The target was the FAD synthase middle domain-containing protein from a Chloroflexota bacterium: MYDYLEKGQVVHSSSFDIMVGESFFAKELEQIQNKFLDVDIGSYPFSRDEKYGATLVIRSTNEKNLGVCENLVKQMISETNHE

The starting antibody Fv, numbered sequentially along each chain, was: VH: QVQLVQSGAEVKKPGESVKVSCKASGYSSTLHLLHWVRQAPGQGLEWMGWIMPDIDAEQYNEKFKGRVTITADKSTSTAYMELSSLRSEDTAVYYCARETVIHVYWGQGTTVTVSS VL: DIQMTQSPSSLSASVGDRVTITCKASQNIKNLLAWYQQKPGKAPKLLISSADTLASGVPSRFSGSGSGTDFTLTISSLQPEDFATYFCQQEKRLIWTFGQGTKVEIK

Here is the predicted structure of the unmutated complex.
């Protein structure tokens, strides 16, 4: 997790990987994204060491909302992987 | 499946407090994002607030701010809602509800009756 | 604060009827709208999430549509077990607001 400045405001950021293709979670991720006014979720596909997945990056100027959003995304990943 | 089991019915007098519990069990017993909602007899649903224990976050409906406290004990997978300075209009069924990305799971409800 | 207004407050219908219930938000809530069914003495049961997504185990005669401020729940062919009260609920900024409910009664 890291912070950075944008237009003089601190932007909090968190990232983690999911080991499935975007089609498995795109709709659920949009549902989570829509719950917040001030949280942005990026999905960045990768293929490395013959593994496929995406890096999910969550950004917000609101640290509480970042934490809540991150928790919902982790829950989504856990529920998807049980299938 | 996830199950939410709430504590039993309560009868209280005005001015007292009530503390309702909500225990999560089943496949995943984590509380995640857990809401409290009440319903007075013959009335609609009224949101009271939520707790996300994993990050010590909470939010309350302004109507209840100062009278409601939502807490959790992660070791027992149990959330609590305490409402103080009870009035007759607080007579209602109190529900906990666990929100996931794709579903909302509800407890069975706890009837709280406030009468002289 | 966001207000949710349901129409109608109640309706009478027969088995087999098509039933439509509407919900209007006082401001744009995107697709953050859920529909619930509630029978007397029971907890609410989720029918539709995200305006149009049918919840697991819910019969396909239930459907939802709309976005922004205007939303509709439709029951394509009313069954005896569908006589209940229906609520819409919004979740913008993780704040829950419910409509006042629509009671669906047997004619």
């Amino acid at each position: 997790m890291y912070d950075y400045l944008e237009k003089g405001q601190v932007v909090h950021s968190s990232s983690f990987d999911i080991m499935v293709g975007e089609s498995f979670f795109a709709k659920e991720l949009e549902q989570i994204q829509n719950k917040f006014l001030d949280v942005d979720i990026g999905s960045y596909p990768f293929s490395r060491d013959e593994k496929y997945g995406a890096t999910l990056v969550i950004r917000s100027t609101n640290e509480k909302n970042l934490g809540v959003c991150e928790n919902l995304v982790k829950q989504m990943i856990s529920e998807t992987n049980h299938e | 499946q996830v199950q939410l089991v709430q504590s039993g019915a309560e009868v209280k007098k005005p001015g007292e407090s009530v503390k309702v519990s909500c225990k999560a069990s089943g496949y995943s017993s984590t509380l995640h994002l857990l809401h409290w909602v009440r319903q007075a007899p013959g009335q609609g649903l009224e949101w009271m607030g939520w707790i996300m224990p994993d990050i010590d976050a909470e939010q309350y409906n302004e109507k209840f701010k100062g009278r409601v406290t939502i807490t959790a004990d992660k070791s027992t997978s149990t959330a609590y809602m305490e409402l103080s300075s009870l009035r007759s209009e607080d007579t209602a069924v109190y529900y906990c509800a666990r929100e996931t990305v794709i579903h909302v799971y509800w407890g069975q409800g706890t009837t709280v009756t406030v009468s002289s | 604060d966001i207000q949710m207004t349901q129409s109608p407050s109640s309706l009478s219908a027969s088995v087999g009827d098509r039933v439509t219930i509407t919900c209007k938000a006082s401001q744009n809530i995107k697709n953050l709208l859920a529909w619930y069914q509630q029978k007397p003495g029971k907890a609410p049961k989720l029918l539709i999430s995200s305006a149009d997504t049918l919840a697991s185990g819910v019969p396909s005669r239930f459907s939802g549509s709309g976005s922004g401020t205007d939303f509709t729940l439709t029951i394509s062919s009313l069954q005896p077990e569908d006589f209940a009260t229906y609520f819409c609920q919004q979740e913008k900024r993780l704040i829950w607001t419910f409509g006042q409910g629509t009671k669906v009664e047997i004619k």

All structures were modelled, and the effects on binding were predicted from them rather than measured.

In the first trial, VL Lys30Arg and Leu32Pro were predicted to diminish binding. Arginine lay against target Leu37 instead of Asn34, while proline kept leucine's contact with target Asn34 but lost Lys35. Packing by VH Thr100 and Val101 also receded, and the starting design remained the running best.

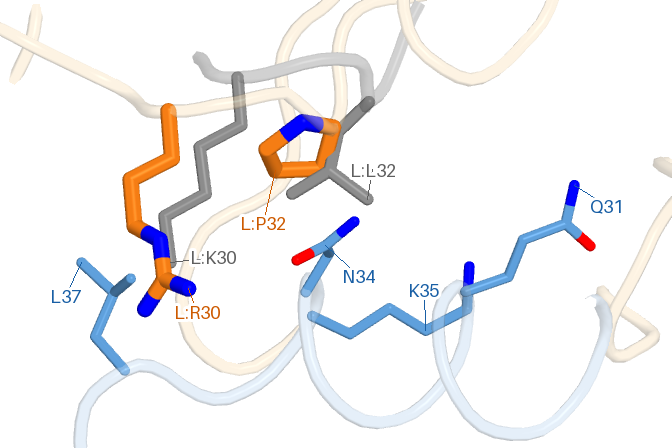
VL Leu32Pro and Lys30Arg, with old side chains gray, new ones orange, and target Gln31, Asn34, Lys35 and Leu37 blue. Dashes in these pictures mark polar contacts in a single prediction; the text follows the consensus of the predictions, so the two can differ.

VH Ile102Met with VL Lys92Gly left predicted binding about the same and was not kept. Methionine rested on target Glu28 and Gln31, whereas isoleucine had only grazed the surface, and glycine made little contact. The pose shifted and lost packing elsewhere, perhaps cancelling the gain.

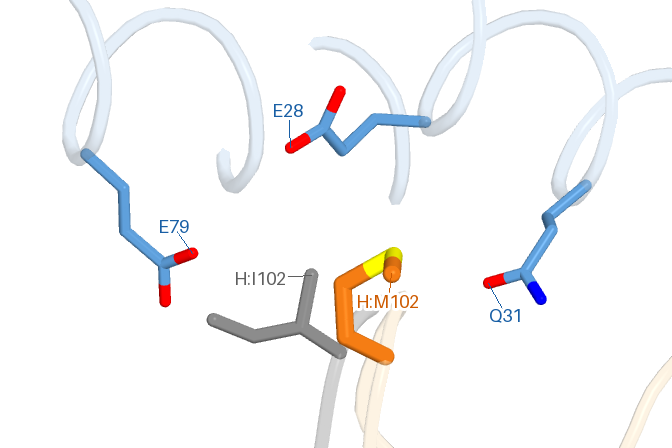
VH Ile102Met beside target Glu28, Gln31 and Glu79.

With VH Ile102Ser and VL Asn31His, the modelled interface deteriorated. Serine formed a hydrogen bond to target Glu79, but histidine gave up asparagine's bond to target Asn34, and VH Thr100 no longer lay against target Gln75.

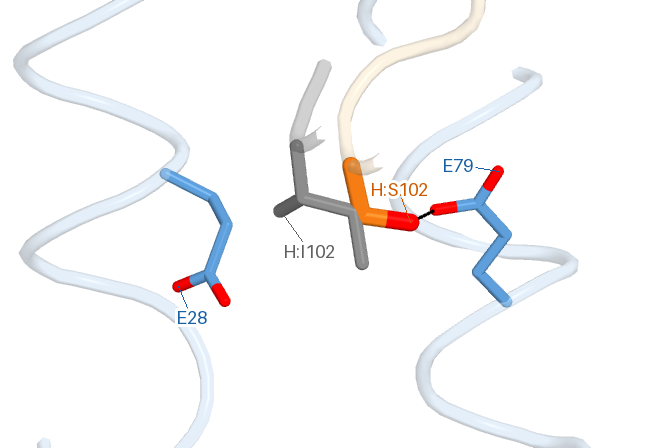
VH Ile102Ser with target Glu28 and Glu79.

VH Thr100Ala and VL Asn31Asp made little predicted difference and were set aside. Alanine lost threonine's packing against target Gln75, while aspartate preserved the hydrogen bond to target Asn34. A new salt bridge between VH Arg98 and target Glu79 may have compensated.

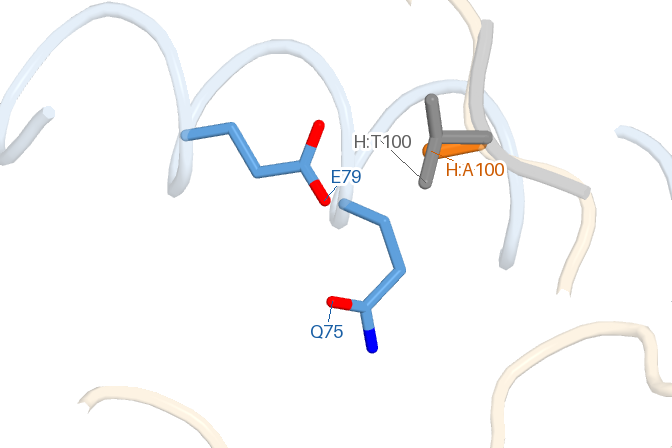
VH Thr100Ala near target Gln75 and Glu79.

The design carrying VH Ile55Leu and VL Leu94Phe was predicted to bind far worse. The original isoleucine had covered target Gly67 and Val68, and the original leucine target Lys35 and Phe36. The variant could not be placed reliably, so no new contacts could explain the result.

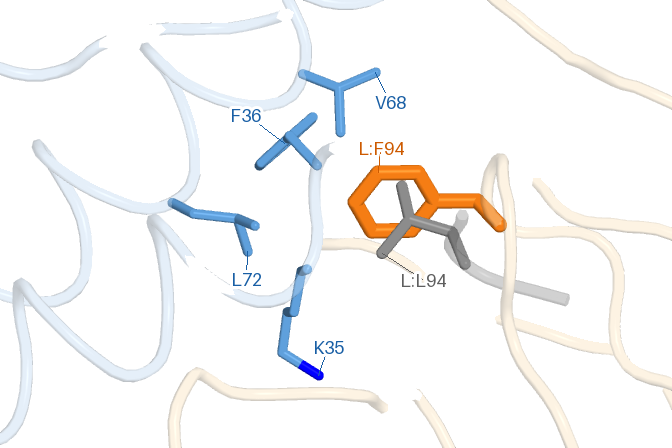
VL Leu94Phe with target Lys35, Phe36, Val68 and Leu72.

Predicted binding held level with VH Glu99Tyr and VL Lys92Val, leaving the running best unchanged. Tyrosine replaced the salt bridge to target Lys35 with a hydrogen bond and leaned on target Lys35 and Leu72, plausibly trading charge attraction for buried surface. Valine hardly reached the target.

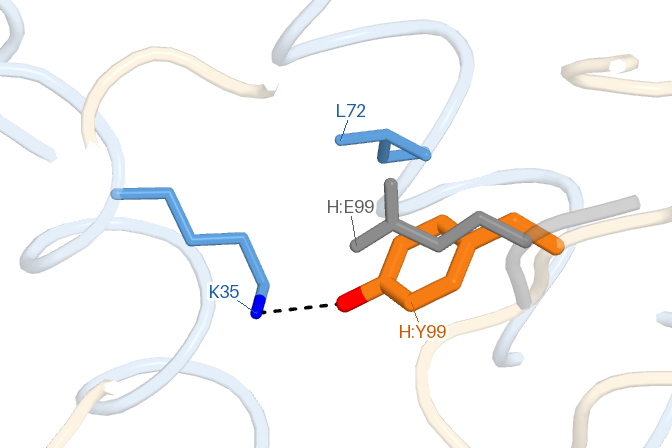
VH Glu99Tyr beside target Lys35 and Leu72.

VH Trp50Asp and Glu99Ser were predicted to diminish binding greatly. Neither new residue held a lasting contact. Unlike tyrosine, serine offered nothing in place of the salt bridge to target Lys35. Tryptophan had only brushed target Lys64 and Val68, though its bulk may have supported the neighbouring loops.

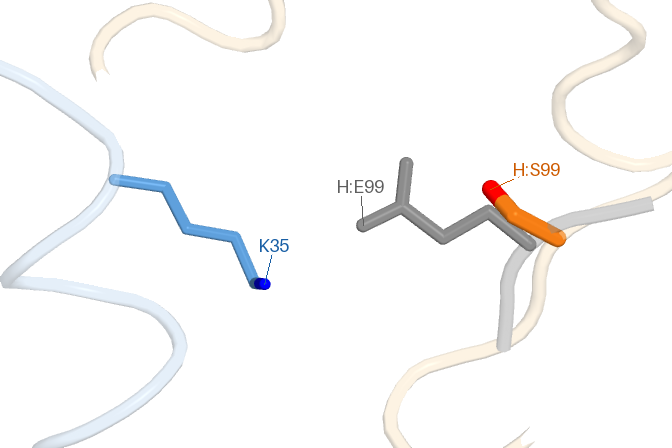
VH Glu99Ser with target Lys35.

With VH Ile55Pro and Val101Phe, the modelled interface improved, and this design became the running best. Proline retained the packing against target Gly67 and Val68, and the adjacent VH Asp54 gained a backbone hydrogen bond to target Asn71. Phenylalanine kept valine's contacts with target Glu28, Ile32 and Met76, reached Thr80, and bonded through its backbone to Glu79. Fuller coverage of the helices and a stiffer loop may each have helped offset the lost VL hydrogen bonds to target Lys27 and Gln31.

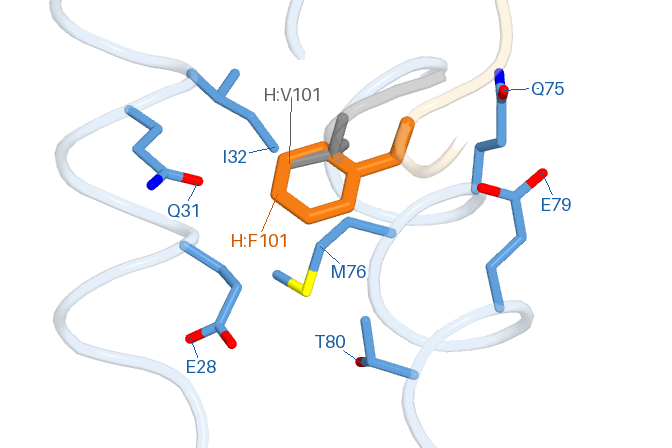
VH Val101Phe among target Glu28, Gln31, Ile32, Gln75, Met76, Glu79 and Thr80.

Adding VH His32Tyr and VL Lys92Leu was predicted to boost binding, and both were carried into the running best. Tyrosine stayed against target Gln75 without histidine's hydrogen bond. Leucine made a nonpolar contact with target Leu37, which lysine had only skimmed. VH Phe101 also reached target Gln31, and VL Lys30 moved its hydrogen bond to the backbone of target Asn34. Neither substitution could be credited alone.

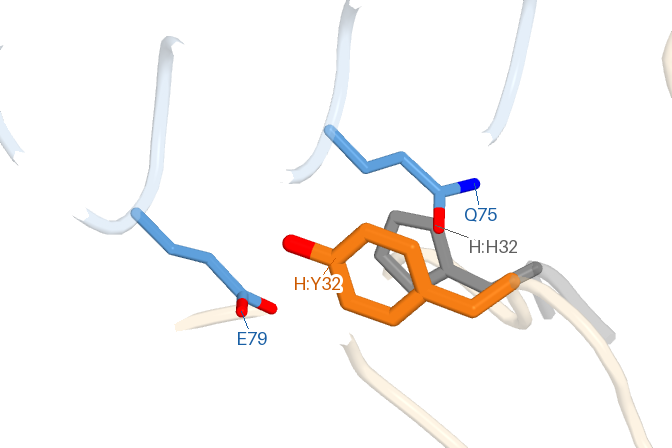
VH His32Tyr near target Gln75 and Glu79.

The next trial, VH Tyr32Gln with Thr100His, gave a design predicted to bind worse. Glutamine hydrogen-bonded to target Gln75, and histidine settled against the same residue. However, the bonds that VH Thr100 and the Phe101 backbone had made to target Glu79 disappeared, suggesting that histidine fitted this part of CDR-H3 poorly.

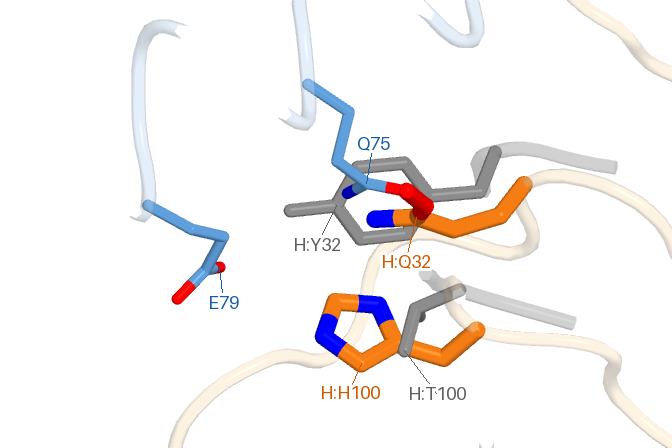
VH Thr100His and Tyr32Gln with target Gln75 and Glu79.

VH Asp54Ser and Thr100Ser were about neutral in the prediction and were not adopted. The bond from VH position 54 to target Asn71 survived, as expected of a backbone interaction. At VH position 100, serine shared threonine's hydroxyl group and kept the bond to target Glu79.

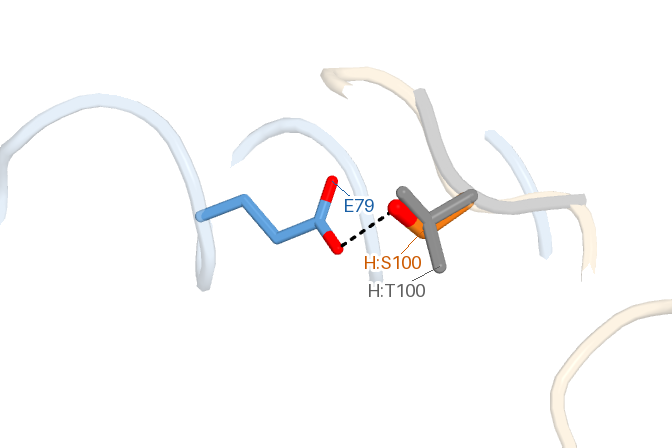
VH Thr100Ser beside target Glu79.

VH Ile102Leu with VL Ile29Val scarcely altered predicted binding, so the running best stood. Leucine preserved the backbone hydrogen bond and packing that isoleucine now made with target Glu79, and added contact with Thr80. VL position 29 had no steady target partner in either form.

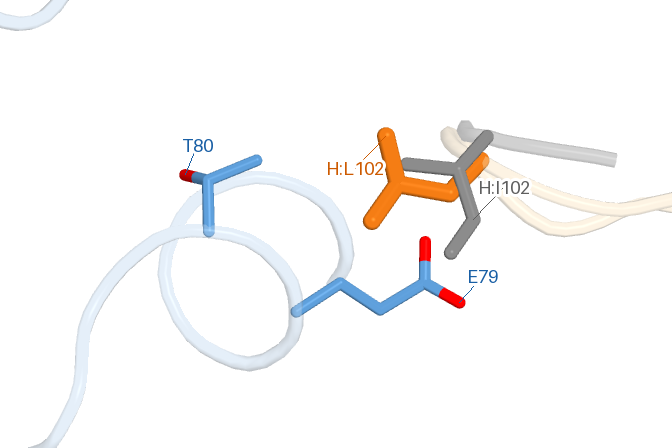
VH Ile102Leu with target Glu79 and Thr80.

After VH Leu31Glu and VL Asn31Asp, the modelled interface deteriorated. Both acidic side chains made only glancing contacts, so the cost may have been indirect. Hydrogen bonds from VH Glu58 to target Lys64 and from VL Lys30 to target Asn34 were lost, as was the contact of VH Phe101 with target Gln31.

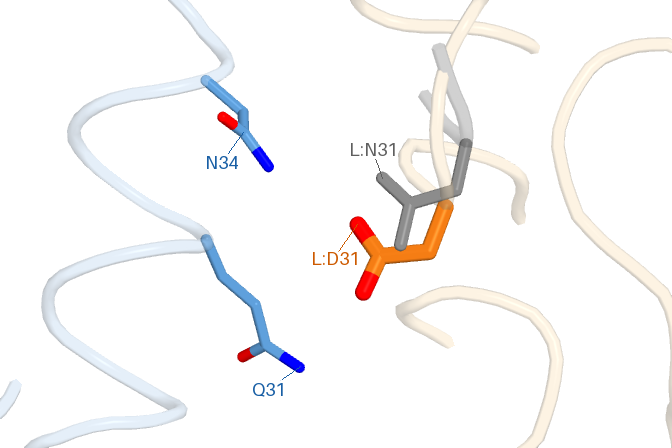
VL Asn31Asp near target Gln31 and Asn34.

VH Glu58Pro and VL Leu32Glu were predicted to diminish binding sharply. Proline, which constrains the backbone and lacks an amide hydrogen, lost the backbone bond to target Lys64. Glutamate hydrogen-bonded to target Asn34 but surrendered leucine's packing against target Lys35. VH contacts with target Val68, Glu79 and Gln31 also thinned.

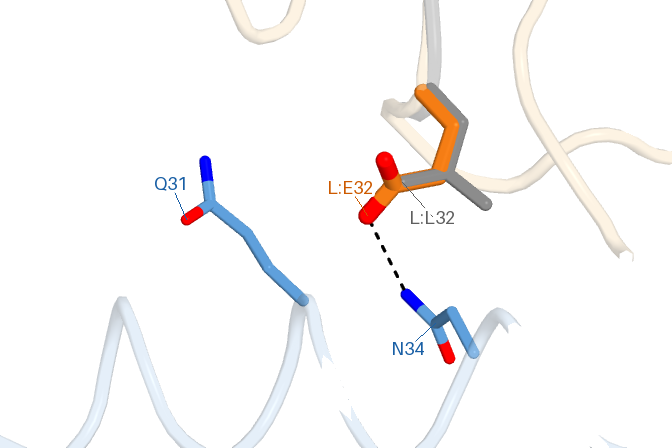
VL Leu32Glu with target Gln31 and Asn34, the old binder overlaid on the new pose.

A design with VL Asn31Asp and Glu91Asp was predicted to bind worse. VL position 31 remained marginal, and VL Asp91 still formed the salt bridge to target Lys35. VL Lys30, however, lost its bond to the backbone of target Asn34.

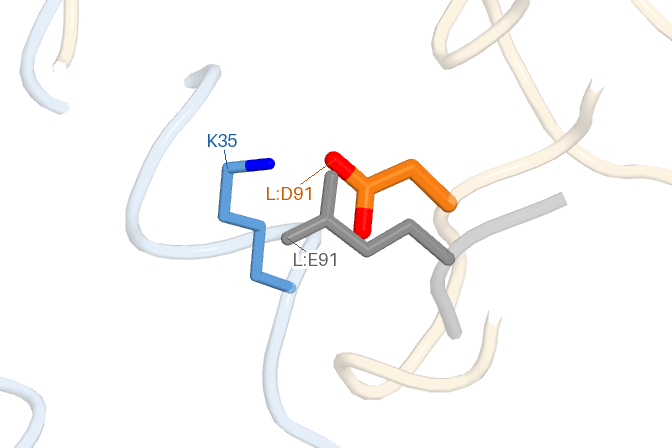
VL Glu91Asp beside target Lys35.

Pairing VH Thr100Ser with VL Glu91Asp also diminished predicted binding. Both residues kept their partners, target Glu79 and Lys35 respectively, yet the same VL Lys30 bond vanished. Because the serine had been tolerated earlier, aspartate was the likelier cause. Its shorter side chain perhaps held the salt bridge only by shifting nearby loops.

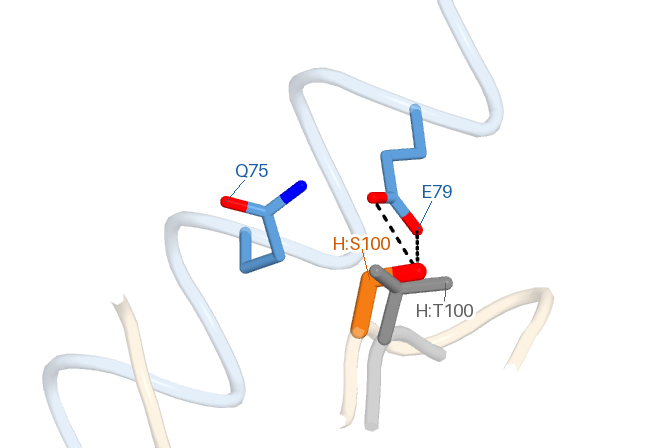
VH Thr100Ser with target Gln75 and Glu79.

When VH Thr100Ser was combined with VL Ile95Pro, the modelled interface deteriorated severely. Serine and the VH Ile102 backbone lost their bonds to target Glu79, and VH Phe101 exchanged target Gln31 and Thr80 for Leu72 and Gln75. VL position 95 had no lasting target contact before or after, so proline may have acted by reshaping CDR-L3 and its neighbours.

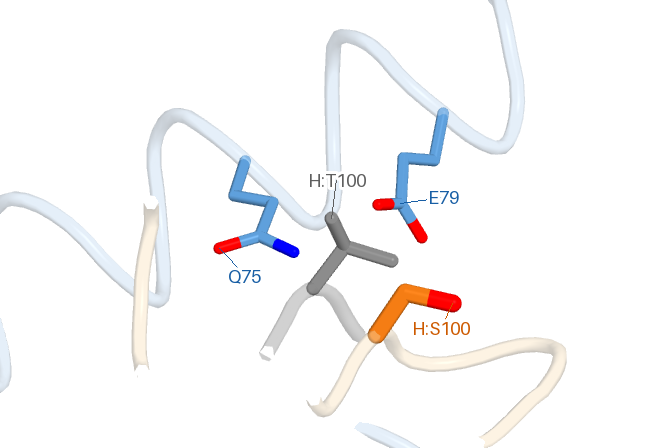
VH Thr100Ser near target Gln75 and Glu79.

VH Met52Arg with Ile102Tyr was predicted to bind far worse and yielded no dependable pose. Methionine had nestled against target Val68, Asn71 and Leu72, a largely nonpolar patch that probably disfavored a charge. Tyrosine may also have been too bulky beside target Glu79, but the two effects could not be separated.

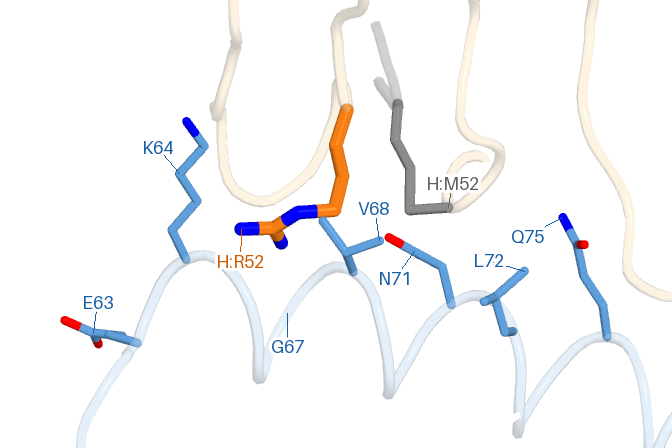
VH Met52Arg with target Glu63, Lys64, Gly67, Val68, Asn71, Leu72 and Gln75.

The best design overall carried VH His32Tyr, Ile55Pro and Val101Phe with VL Lys92Leu. Its interface was modelled with confidence, and it was predicted to bind better than the start: VH: QVQLVQSGAEVKKPGESVKVSCKASGYSSTLYLLHWVRQAPGQGLEWMGWIMPDPDAEQYNEKFKGRVTITADKSTSTAYMELSSLRSEDTAVYYCARETFIHVYWGQGTTVTVSS VL: DIQMTQSPSSLSASVGDRVTITCKASQNIKNLLAWYQQKPGKAPKLLISSADTLASGVPSRFSGSGSGTDFTLTISSLQPEDFATYFCQQELRLIWTFGQGTKVEIK

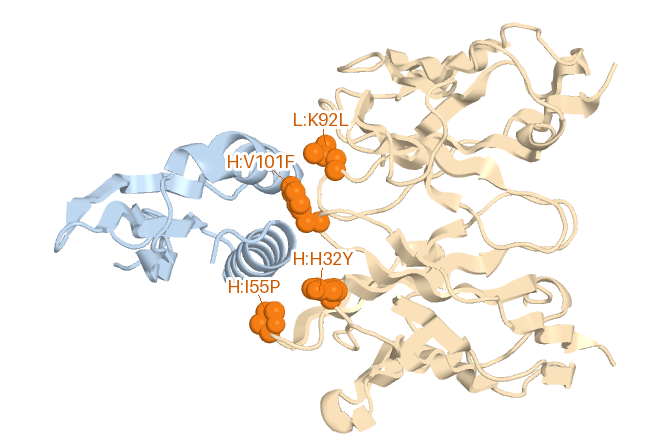
The final complex, with the target pale blue, the binder pale orange and the substituted side chains as orange spheres.

The predictions favored nonpolar cover for the target's helices: VH Phe101 over target Ile32, Met76 and Thr80, and VH Trp50, Met52 and Pro55 around target Val68. Target Glu79 suited a small hydroxyl side chain at VH position 100 together with backbone bonds from positions 101 and 102. Target Lys35 was held by VH Glu99, where tyrosine also appeared acceptable, and by VL Glu91, where glutamate's full length seemed to matter. Leucines at VL positions 32, 92 and 94 covered target Asn34 to Leu37.

Because substitutions came in pairs, the warnings were tentative. The predictions argued against charges in place of VH Trp50, VH Met52 or VL Leu32, against proline at VH position 58 or VL positions 32 and 95, and against a residue at VH position 99 too short to reach target Lys35. Rings were accommodated at VH positions 32, 99 and 101, but accompanied weaker predicted binding at VH positions 100 and 102 and VL position 94.